Designing a minibinder against the terminase small subunit

This site on the terminase small subunit poses a problem of mixed chemistry. Isoleucines and aromatic rings lie among lysines, acids and small polar side chains, on a helical surface beside the amino-terminal tail. Covering nonpolar atoms is generally favorable, but a polar group that loses its water needs a new partner. Everything said here about structures and binding comes from computational prediction, not measurement.

Target sequence: MASKQTKAIILMVTTEKSQKEIAKEIGIDETTISRWKKQEDFNKAKKDYEREYLSSLSAKALRTLAELLDSNTDYVRLAAAKDILDRTGYKPTESIEMIRPVEETAESLAQLIEKQKAVQYAGQDG

Starting binder, 77 residues: PTAYEMYMKIGFAVEEGKYQRVVDLLPPEAADVLEEMLAIMEKYDDDEDDKVLAEFDEIMKKYPEKAEQVFAMLNAV

Predicted structure:
Amino acid sequence: MASKQTKAIILMVTTEKSQKEIAKEIGIDETTISRWKKQEDFNKAKKDYEREYLSSLSAKALRTLAELLDSNTDYVRLAAAKDILDRTGYKPTESIEMIRPVEETAESLAQLIEKQKAVQYAGQDG
Amino acid sequence: PTAYEMYMKIGFAVEEGKYQRVVDLLPPEAADVLEEMLAIMEKYDDDEDDKVLAEFDEIMKKYPEKAEQVFAMLNAV
Repeated sequence: MASKQTKAIILMVTTEKSQKEIAKEIGIDETTISRWKKQEDFNKAKKDYEREYLSSLSAKALRTLAELLDSNTDYVRLAAAKDILDRTGYKPTESIEMIRPVEETAESLAQLIEKQKAVQYAGQDG
Repeated sequence: PTAYEMYMKIGFAVEEGKYQRVVDLLPPEAADVLEEMLAIMEKYDDDEDDKVLAEFDEIMKKYPEKAEQVFAMLNAV
């Protein structure tokens, strides 16, 4: 059995259900959810779960990008390659945002990034 | 960890289907502590979280090393 707070957080983060729908699904009063949303500990737990969920979506997105590199369509291959190169910092430095989305599932991508860095990517981007 | 952090981590492990894996990877005495904490969560109604957390505080103070092992494993899976 899981805590109803964790059920509520999972439904809030992973679905588009309203607070009322969530309350009905897990069998609690909607005011209980309203009370939880006012607690700092609950909000911290929800934000932590949001971050983990976003990270898992990034892993899926990276696998999708990798699959698109094998597309039969030139435009799709180009778009996927450009997106990957943008994230590895091959764009001018001022265009790169520091994001840590795929630490757990990016080992093979990280190895690719390390190879591309060896082509003197950092600090010599012209 | 705080009692609330432990409470939520156990809850997430259950909802994500990872609870039994955590139990299987823990040393037996730490697994016993985790099972006791789950039993505490099941003992109380939805509006009695403060009672669950109070008992979590007591068991985590009684077995601080095992509680740390449980929390570390919950975070590793």

The starting binder meets the target mainly through helix 1, with further contacts from its loop residue D46 and from D49 in helix 4. Each variant is built on the current lead, the best design up to that point, and compared with it.

1. As for Y7E with K66H, the binder ends up binding far better in the prediction. In helix 1, the tyrosine against target S3 gives way to a glutamate against target A2, and binder D49 loses its hydrogen bond to target Q5. Position 66, in helix 5, has no lasting target contact either way. An acid may suit the target's lysine-rich amino end, but neither substitution is isolated. Both are carried forward.

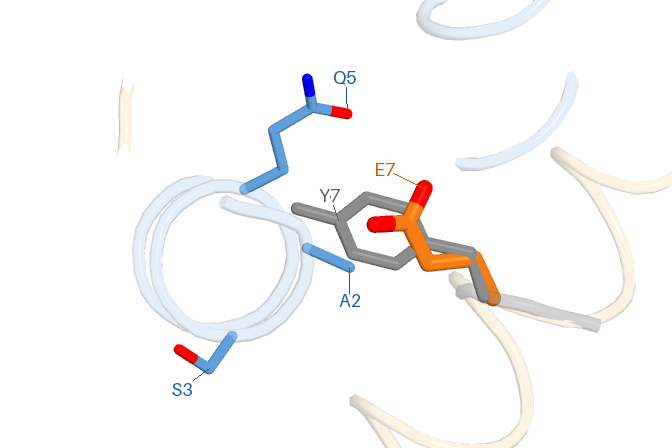
Binder Y7E, with the old side chain in gray, the new one in orange and target A2, S3 and Q5 in blue. Throughout, dashed lines are the polar contacts of just the one model drawn; the text goes by what most predictions agree on, which may be fewer bonds.

2. The helix 1 substitutions E5Q and E7F in the binder are predicted to weaken binding to the target. Neutral glutamine gives up the salt bridge to target K44 and only grazes it. Phenylalanine moves the contact at position 7 from target A2 back to S3, and binder D49 regains its hydrogen bond to target Q5. In this background, the lost charges may outweigh those gains. The current lead stays.

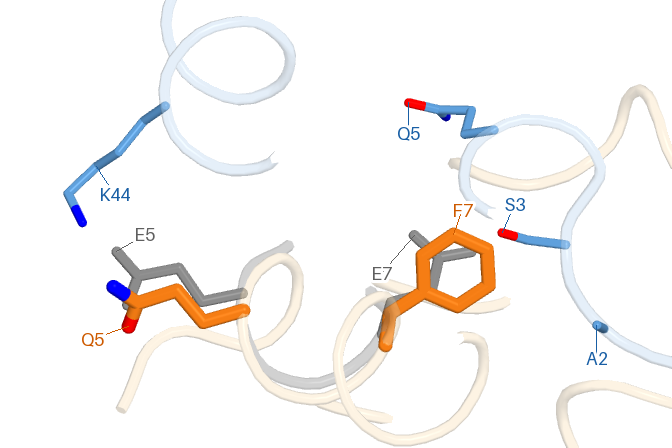
Binder E7F and E5Q with target A2, S3, Q5 and K44.

3. The modelled outcome of E16D, E42D and F71Y for engagement of the target is an improvement. In helix 1, D16 keeps the hydrogen bond to target Y49 and now also rests against that residue. In helix 3, D42 gains a hydrogen bond to the backbone of target M1, while position 71 in helix 5 remains out of steady contact. The shorter acids may hold their partners with less flexibility to lose. This variant becomes the current lead.

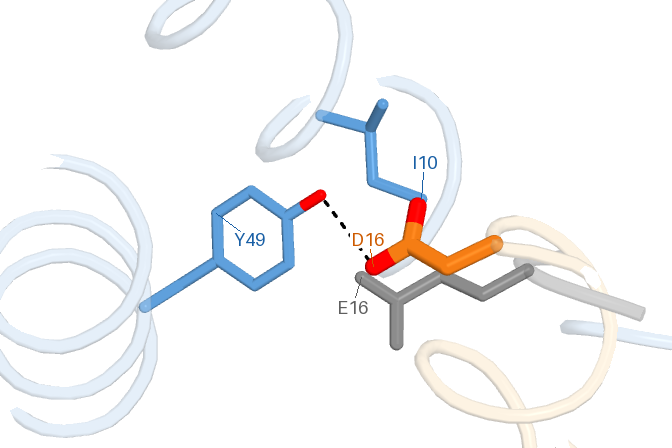
Binder E16D with target I10 and Y49.

4. When Y4D, D42P and D46A are introduced, the predicted complex is far weaker, and the binder cannot be placed reliably. Binder Y4, in helix 1, normally hydrogen-bonds to target Q5 and lies against Q5, D41 and F42; aspartate would put a small acid near the target's own D41. Proline removes the side chain that bonds to target M1, and alanine cannot form the salt bridge to target K4. Any of these could contribute.

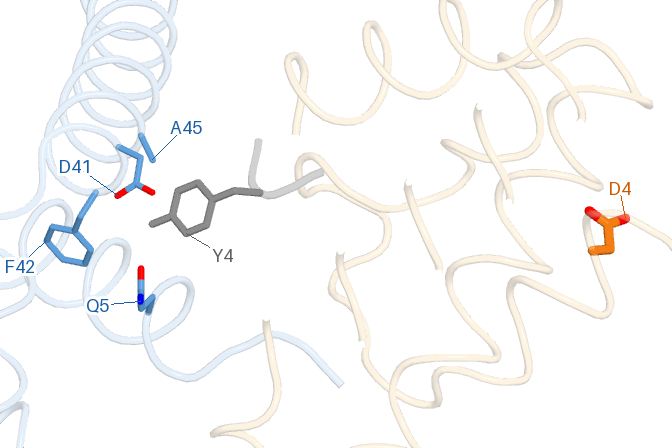
Binder Y4D, laid onto the earlier pose, with target Q5, D41, F42 and A45.

5. What F12W, D16E and V77I do is sharply reduce predicted binding, leaving no trustworthy arrangement of the complex. In the current lead, F12 of helix 1 sits among target T6, I9, I10 and Y49, a largely nonpolar patch where tryptophan may be too bulky. D16E restores the longer acid beside target Y49, and the binder's terminal V77 has no regular contact to lose.

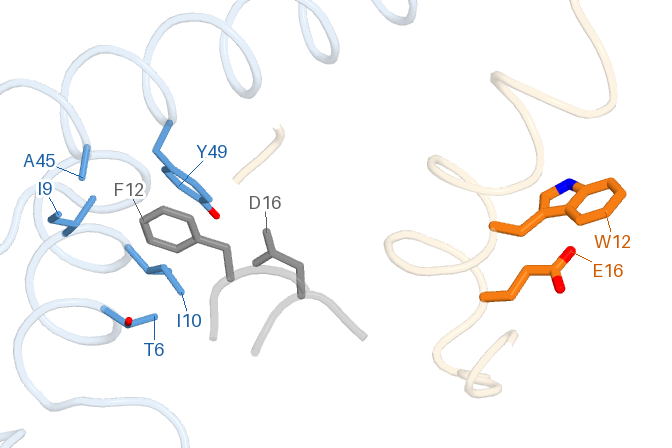
Binder F12W and D16E, laid onto the earlier pose, with target T6, I9, I10, A45 and Y49.

6. Computed affinity following E5I, F12W and D49E turns out far lower, with the binder's placement uncertain. Isoleucine cannot keep the salt bridge to target K44, whereas binder D49 has only a glancing contact with target S3 at stake. The recurrence of F12W adds to the suspicion that the larger ring fits poorly, although it again comes with other changes.

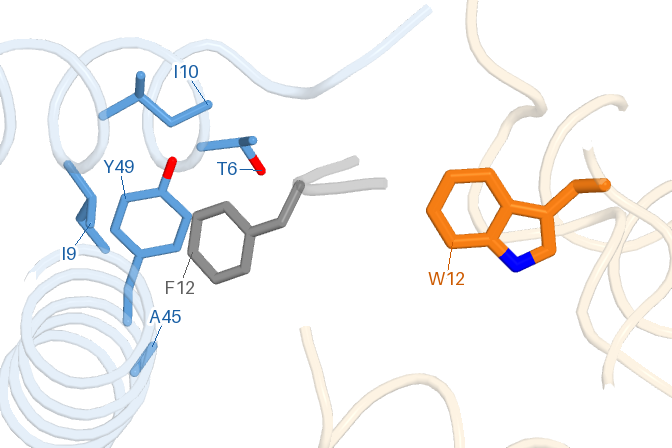
Binder F12W, overlaid on the earlier pose, with target T6, I9, I10, A45 and Y49.

7. As for M8I, D42E and Y71F, the binder is expected to end up binding far worse. Binder M8, in helix 1, nestles against target Q5, T6 and A45, but isoleucine only skims these and S3, plausibly because its branched chain lacks methionine's reach. Binder E42 trades the hydrogen bond to target M1 for a faint contact, and position 71 stays uninvolved. The loss may come from position 8, position 42 or both.

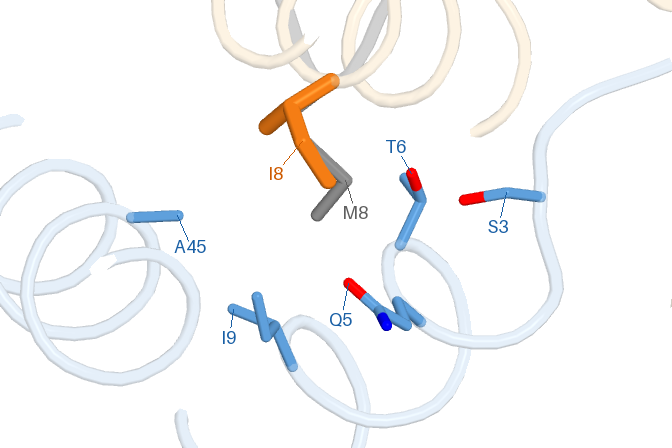
Binder M8I with target S3, Q5, T6, I9 and A45.

8. The helix 1 substitutions Y4H, E7M and F12L greatly weaken modelled binding, and no dependable complex emerges. Histidine offers less surface and reach than tyrosine toward target Q5, D41 and F42, and leucine lacks the flat ring that meets target I9, I10 and Y49. Since binder E7 only brushes target S3 in the current lead, the aromatic positions are the likelier source of the loss.

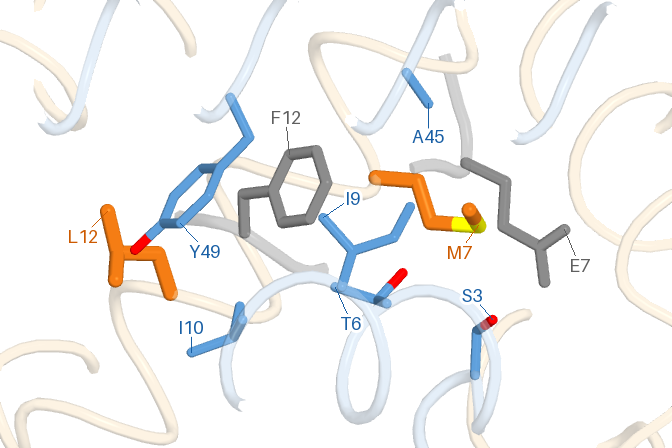
Binder F12L and E7M with target S3, T6, I9, I10, A45 and Y49.

9. The predicted outcome of E15I and D16Y for engagement of the target is a large loss, with no clear binding geometry. Binder E15, in helix 1, lies along target A2, K7 and I10, where its methylenes and charged tip may suit a partly nonpolar, partly basic surface. Isoleucine supplies only the nonpolar part. Tyrosine at position 16 may also crowd target Y49, which the compact aspartate already touches.

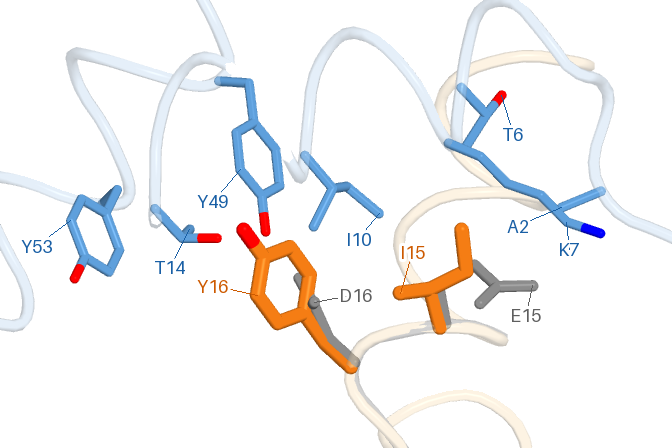
Binder E15I and D16Y, laid onto the earlier pose, with target residues including A2, K7, I10 and Y49.

10. When Y4F, E5Y and F12Y are introduced, the computed complex is far weaker and its arrangement doubtful. Binder position 4 loses the hydroxyl available for bonding to target Q5, and position 5 loses the charge that pairs with target K44. Position 12 gains a hydroxyl that could be costly to bury near target I9 and I10. These effects cannot be separated.

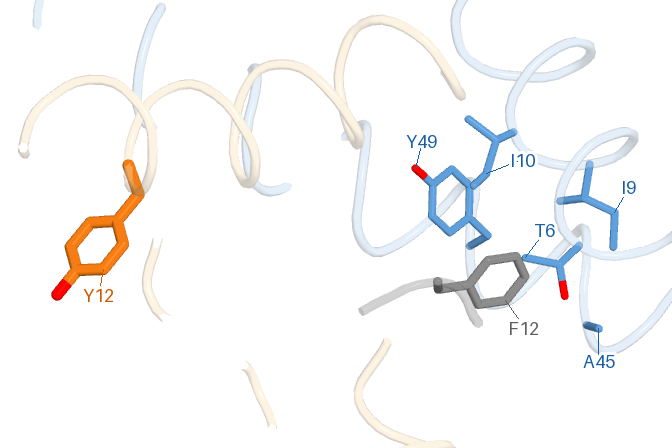
Binder F12Y, laid onto the earlier pose, with target T6, I9, I10, A45 and Y49.

11. What Y4W and F12Y do is cut expected binding severely, with no convincing placement of the binder. Both positions remain aromatic, so simply having rings at both appears insufficient. Tryptophan changes the shape and hydrogen-bonding geometry presented to target Q5, D41 and F42, while tyrosine again brings a polar tip to the target's isoleucine patch.

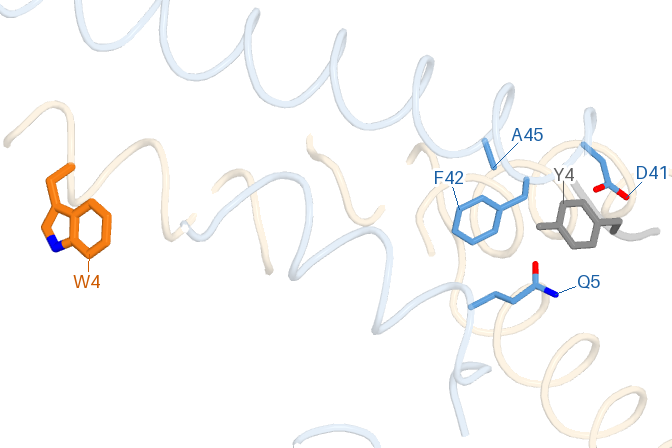
Binder Y4W, overlaid on the earlier pose, with target Q5, D41, F42 and A45.

12. Predicted affinity following D42E and N75H turns out far lower, and the complex is poorly defined. Lengthening binder D42 may disrupt its hydrogen bond to target M1, as in variant 7, while binder N75 in helix 5 makes only slight contact with target E52. Earlier leads tolerate E42, so these contacts do not explain the size of the loss.

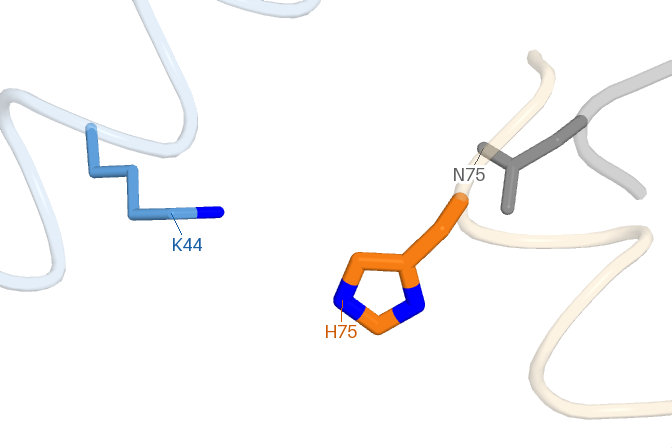
Binder N75H, laid onto the earlier pose, with target K44.

13. As for E5Q, E7P and E15R, the modelled binder ends up binding far worse, without a reliable position on the target. Helix 1 loses acids at all three positions, including the partner of target K44. Proline may distort the helix between binder Y4 and M8, and arginine would bring positive charge close to target K7. Helix shape and electrostatics are both plausible causes.

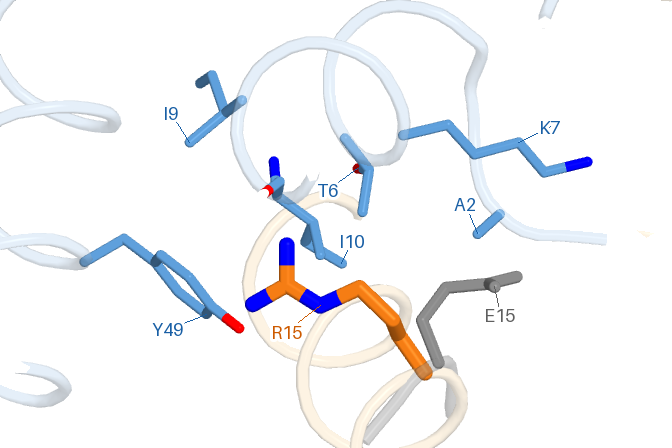
Binder E15R, laid onto the earlier pose, with target residues including A2, K7 and I10.

14. The substitutions M8L, K9S and M41V in the binder greatly weaken predicted binding and leave the docking uncertain. Leucine, like isoleucine before it, puts a branched chain where methionine fits against target Q5, T6 and A45. Serine removes the salt bridge from helix 1 to target E52. Binder M41 only grazes target M1 and A2, though valine could unsettle helix 3.

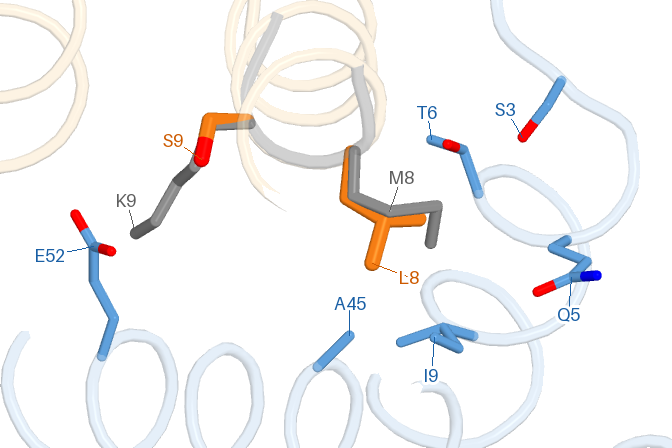
Binder M8L and K9S, laid onto the earlier pose, with target residues including Q5, T6, A45 and E52.

15. The computed outcome of D16E, K18I and N75P for engagement of the target is a large loss, with no credible binding arrangement. The longer acid may give up aspartate's close fit against target Y49, although earlier leads accommodate it. Binder K18, in helix 2, has no steady contact, and N75 scarcely reaches target E52. Indirect damage, such as proline disrupting helix 5, is therefore possible.

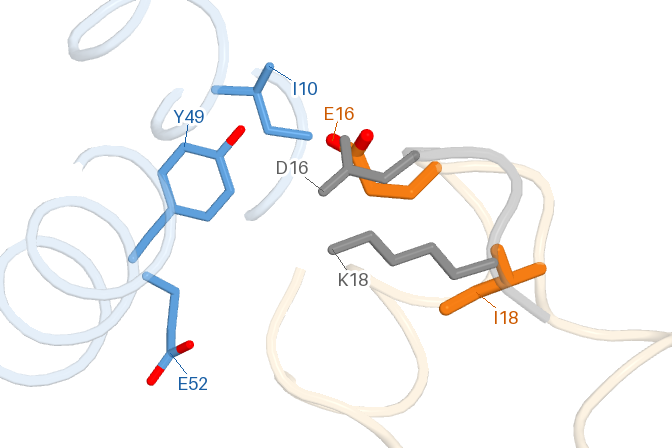
Binder D16E and K18I with target I10, Y49 and E52.

16. When E5Q, E7F and E68N are introduced, the predicted complex is tighter. The salt bridge to target K44 fades to a light touch, binder F7 settles against target S3, and binder D49 gains a hydrogen bond to that serine. Position 68, in helix 5, has no lasting contact before or after. The same helix 1 pair loses in variant 2, so the difference presumably involves E68N, the substitutions from variant 3, or both. This variant becomes the current lead.

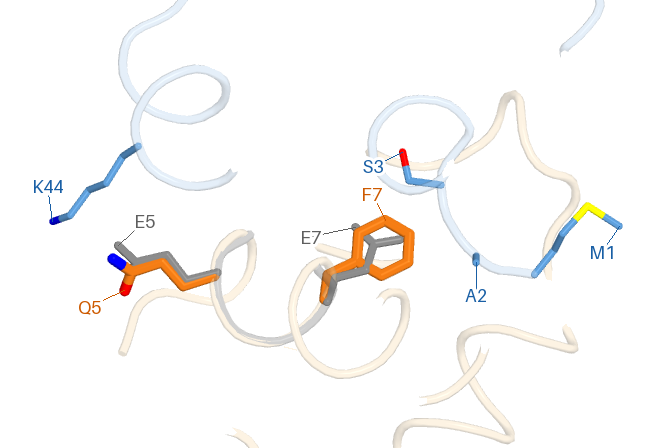
Binder E7F and E5Q with target M1, A2, S3 and K44, the old binder laid onto the new pose.

17. What Y4M, E15W and D16M do is greatly reduce modelled binding, leaving the binder's position unresolved. The methionines are poor replacements for the side chains that hydrogen-bond to target Q5 and Y49, and position 4 also loses its ring beside target F42. Tryptophan puts a bulky neutral group where glutamate meets target K7 and I10. Added hydrophobicity apparently cannot stand in for these specific contacts.

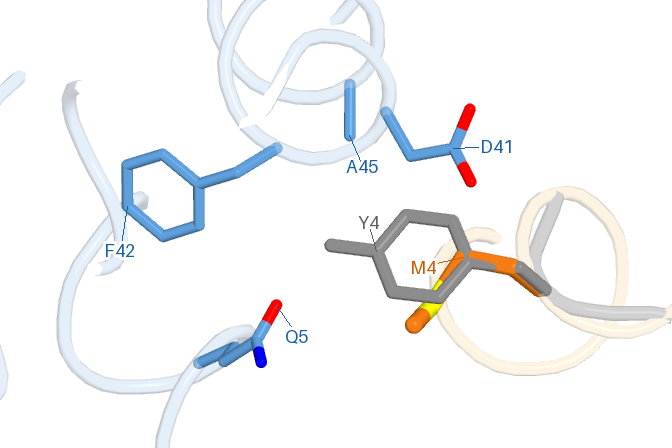
Binder Y4M, laid onto the earlier pose, with target Q5, D41, F42 and A45.

18. Expected affinity following F12A and E15D turns out far lower, with no well-defined complex. Alanine removes the ring covering target T6, I9, I10 and Y49. Aspartate keeps the charge at binder position 15 but offers less chain to lay along target K7 and I10. Lost packing is the likely reason, though the share of each substitution is unknown.

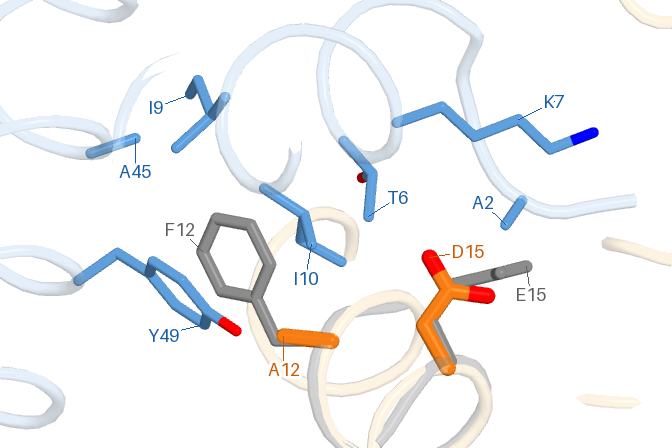
Binder F12A and E15D, laid onto the earlier pose, with target residues including T6, K7, I9, I10 and Y49.

The best design overall is variant 16, which has a confidently modelled interface and is predicted to bind far better than the starting binder. Relative to the start, it carries E5Q, Y7F, E16D, E42D, K66H, E68N and F71Y.

Final sequence: PTAYQMFMKIGFAVEDGKYQRVVDLLPPEAADVLEEMLAIMDKYDDDEDDKVLAEFDEIMKKYPEHANQVYAMLNAV

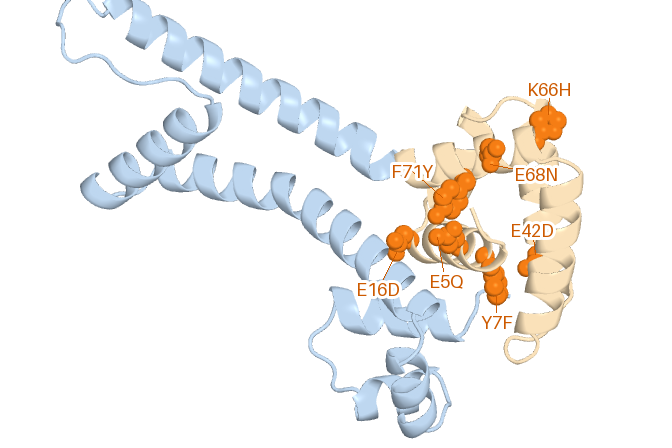
The whole final complex, with the target in pale blue, the binder in pale orange and side chains that differ from the start as orange spheres.

The predictions favor an interface carried by binder helix 1. They favor tyrosine at position 4 to hydrogen-bond to target Q5 and cover D41 and F42, flexible methionine at 8 against target Q5, T6 and A45, and phenylalanine at 12 on the patch formed by target T6, I9, I10 and Y49. Around this core, they favor lysine at 9 opposite target E52, glutamate at 15 along target K7 and I10, and the shorter aspartate at 16 beside target Y49.

The favored design also holds the target's tail. Binder F7 and D49 meet target S3, binder M41 forms a backbone hydrogen bond with target M1 and lies against A2, and binder D46 rests on target M1 and K4. Aspartate is retained at binder position 42, although its bond to target M1 is not among the final contacts. Preferences at binder positions 5 and 7 depend on the rest of the sequence, and the salt bridge to target K44 is dispensable in the final background.

The predictions argue against resizing or changing the polarity of the rings at binder positions 4 and 12, branching at 8, replacing the acids at 15, 16 and 42, and placing proline in helices. Because every variant combines substitutions, these preferences are inferred from groups of changes, with the most repeated support at positions 4 and 12.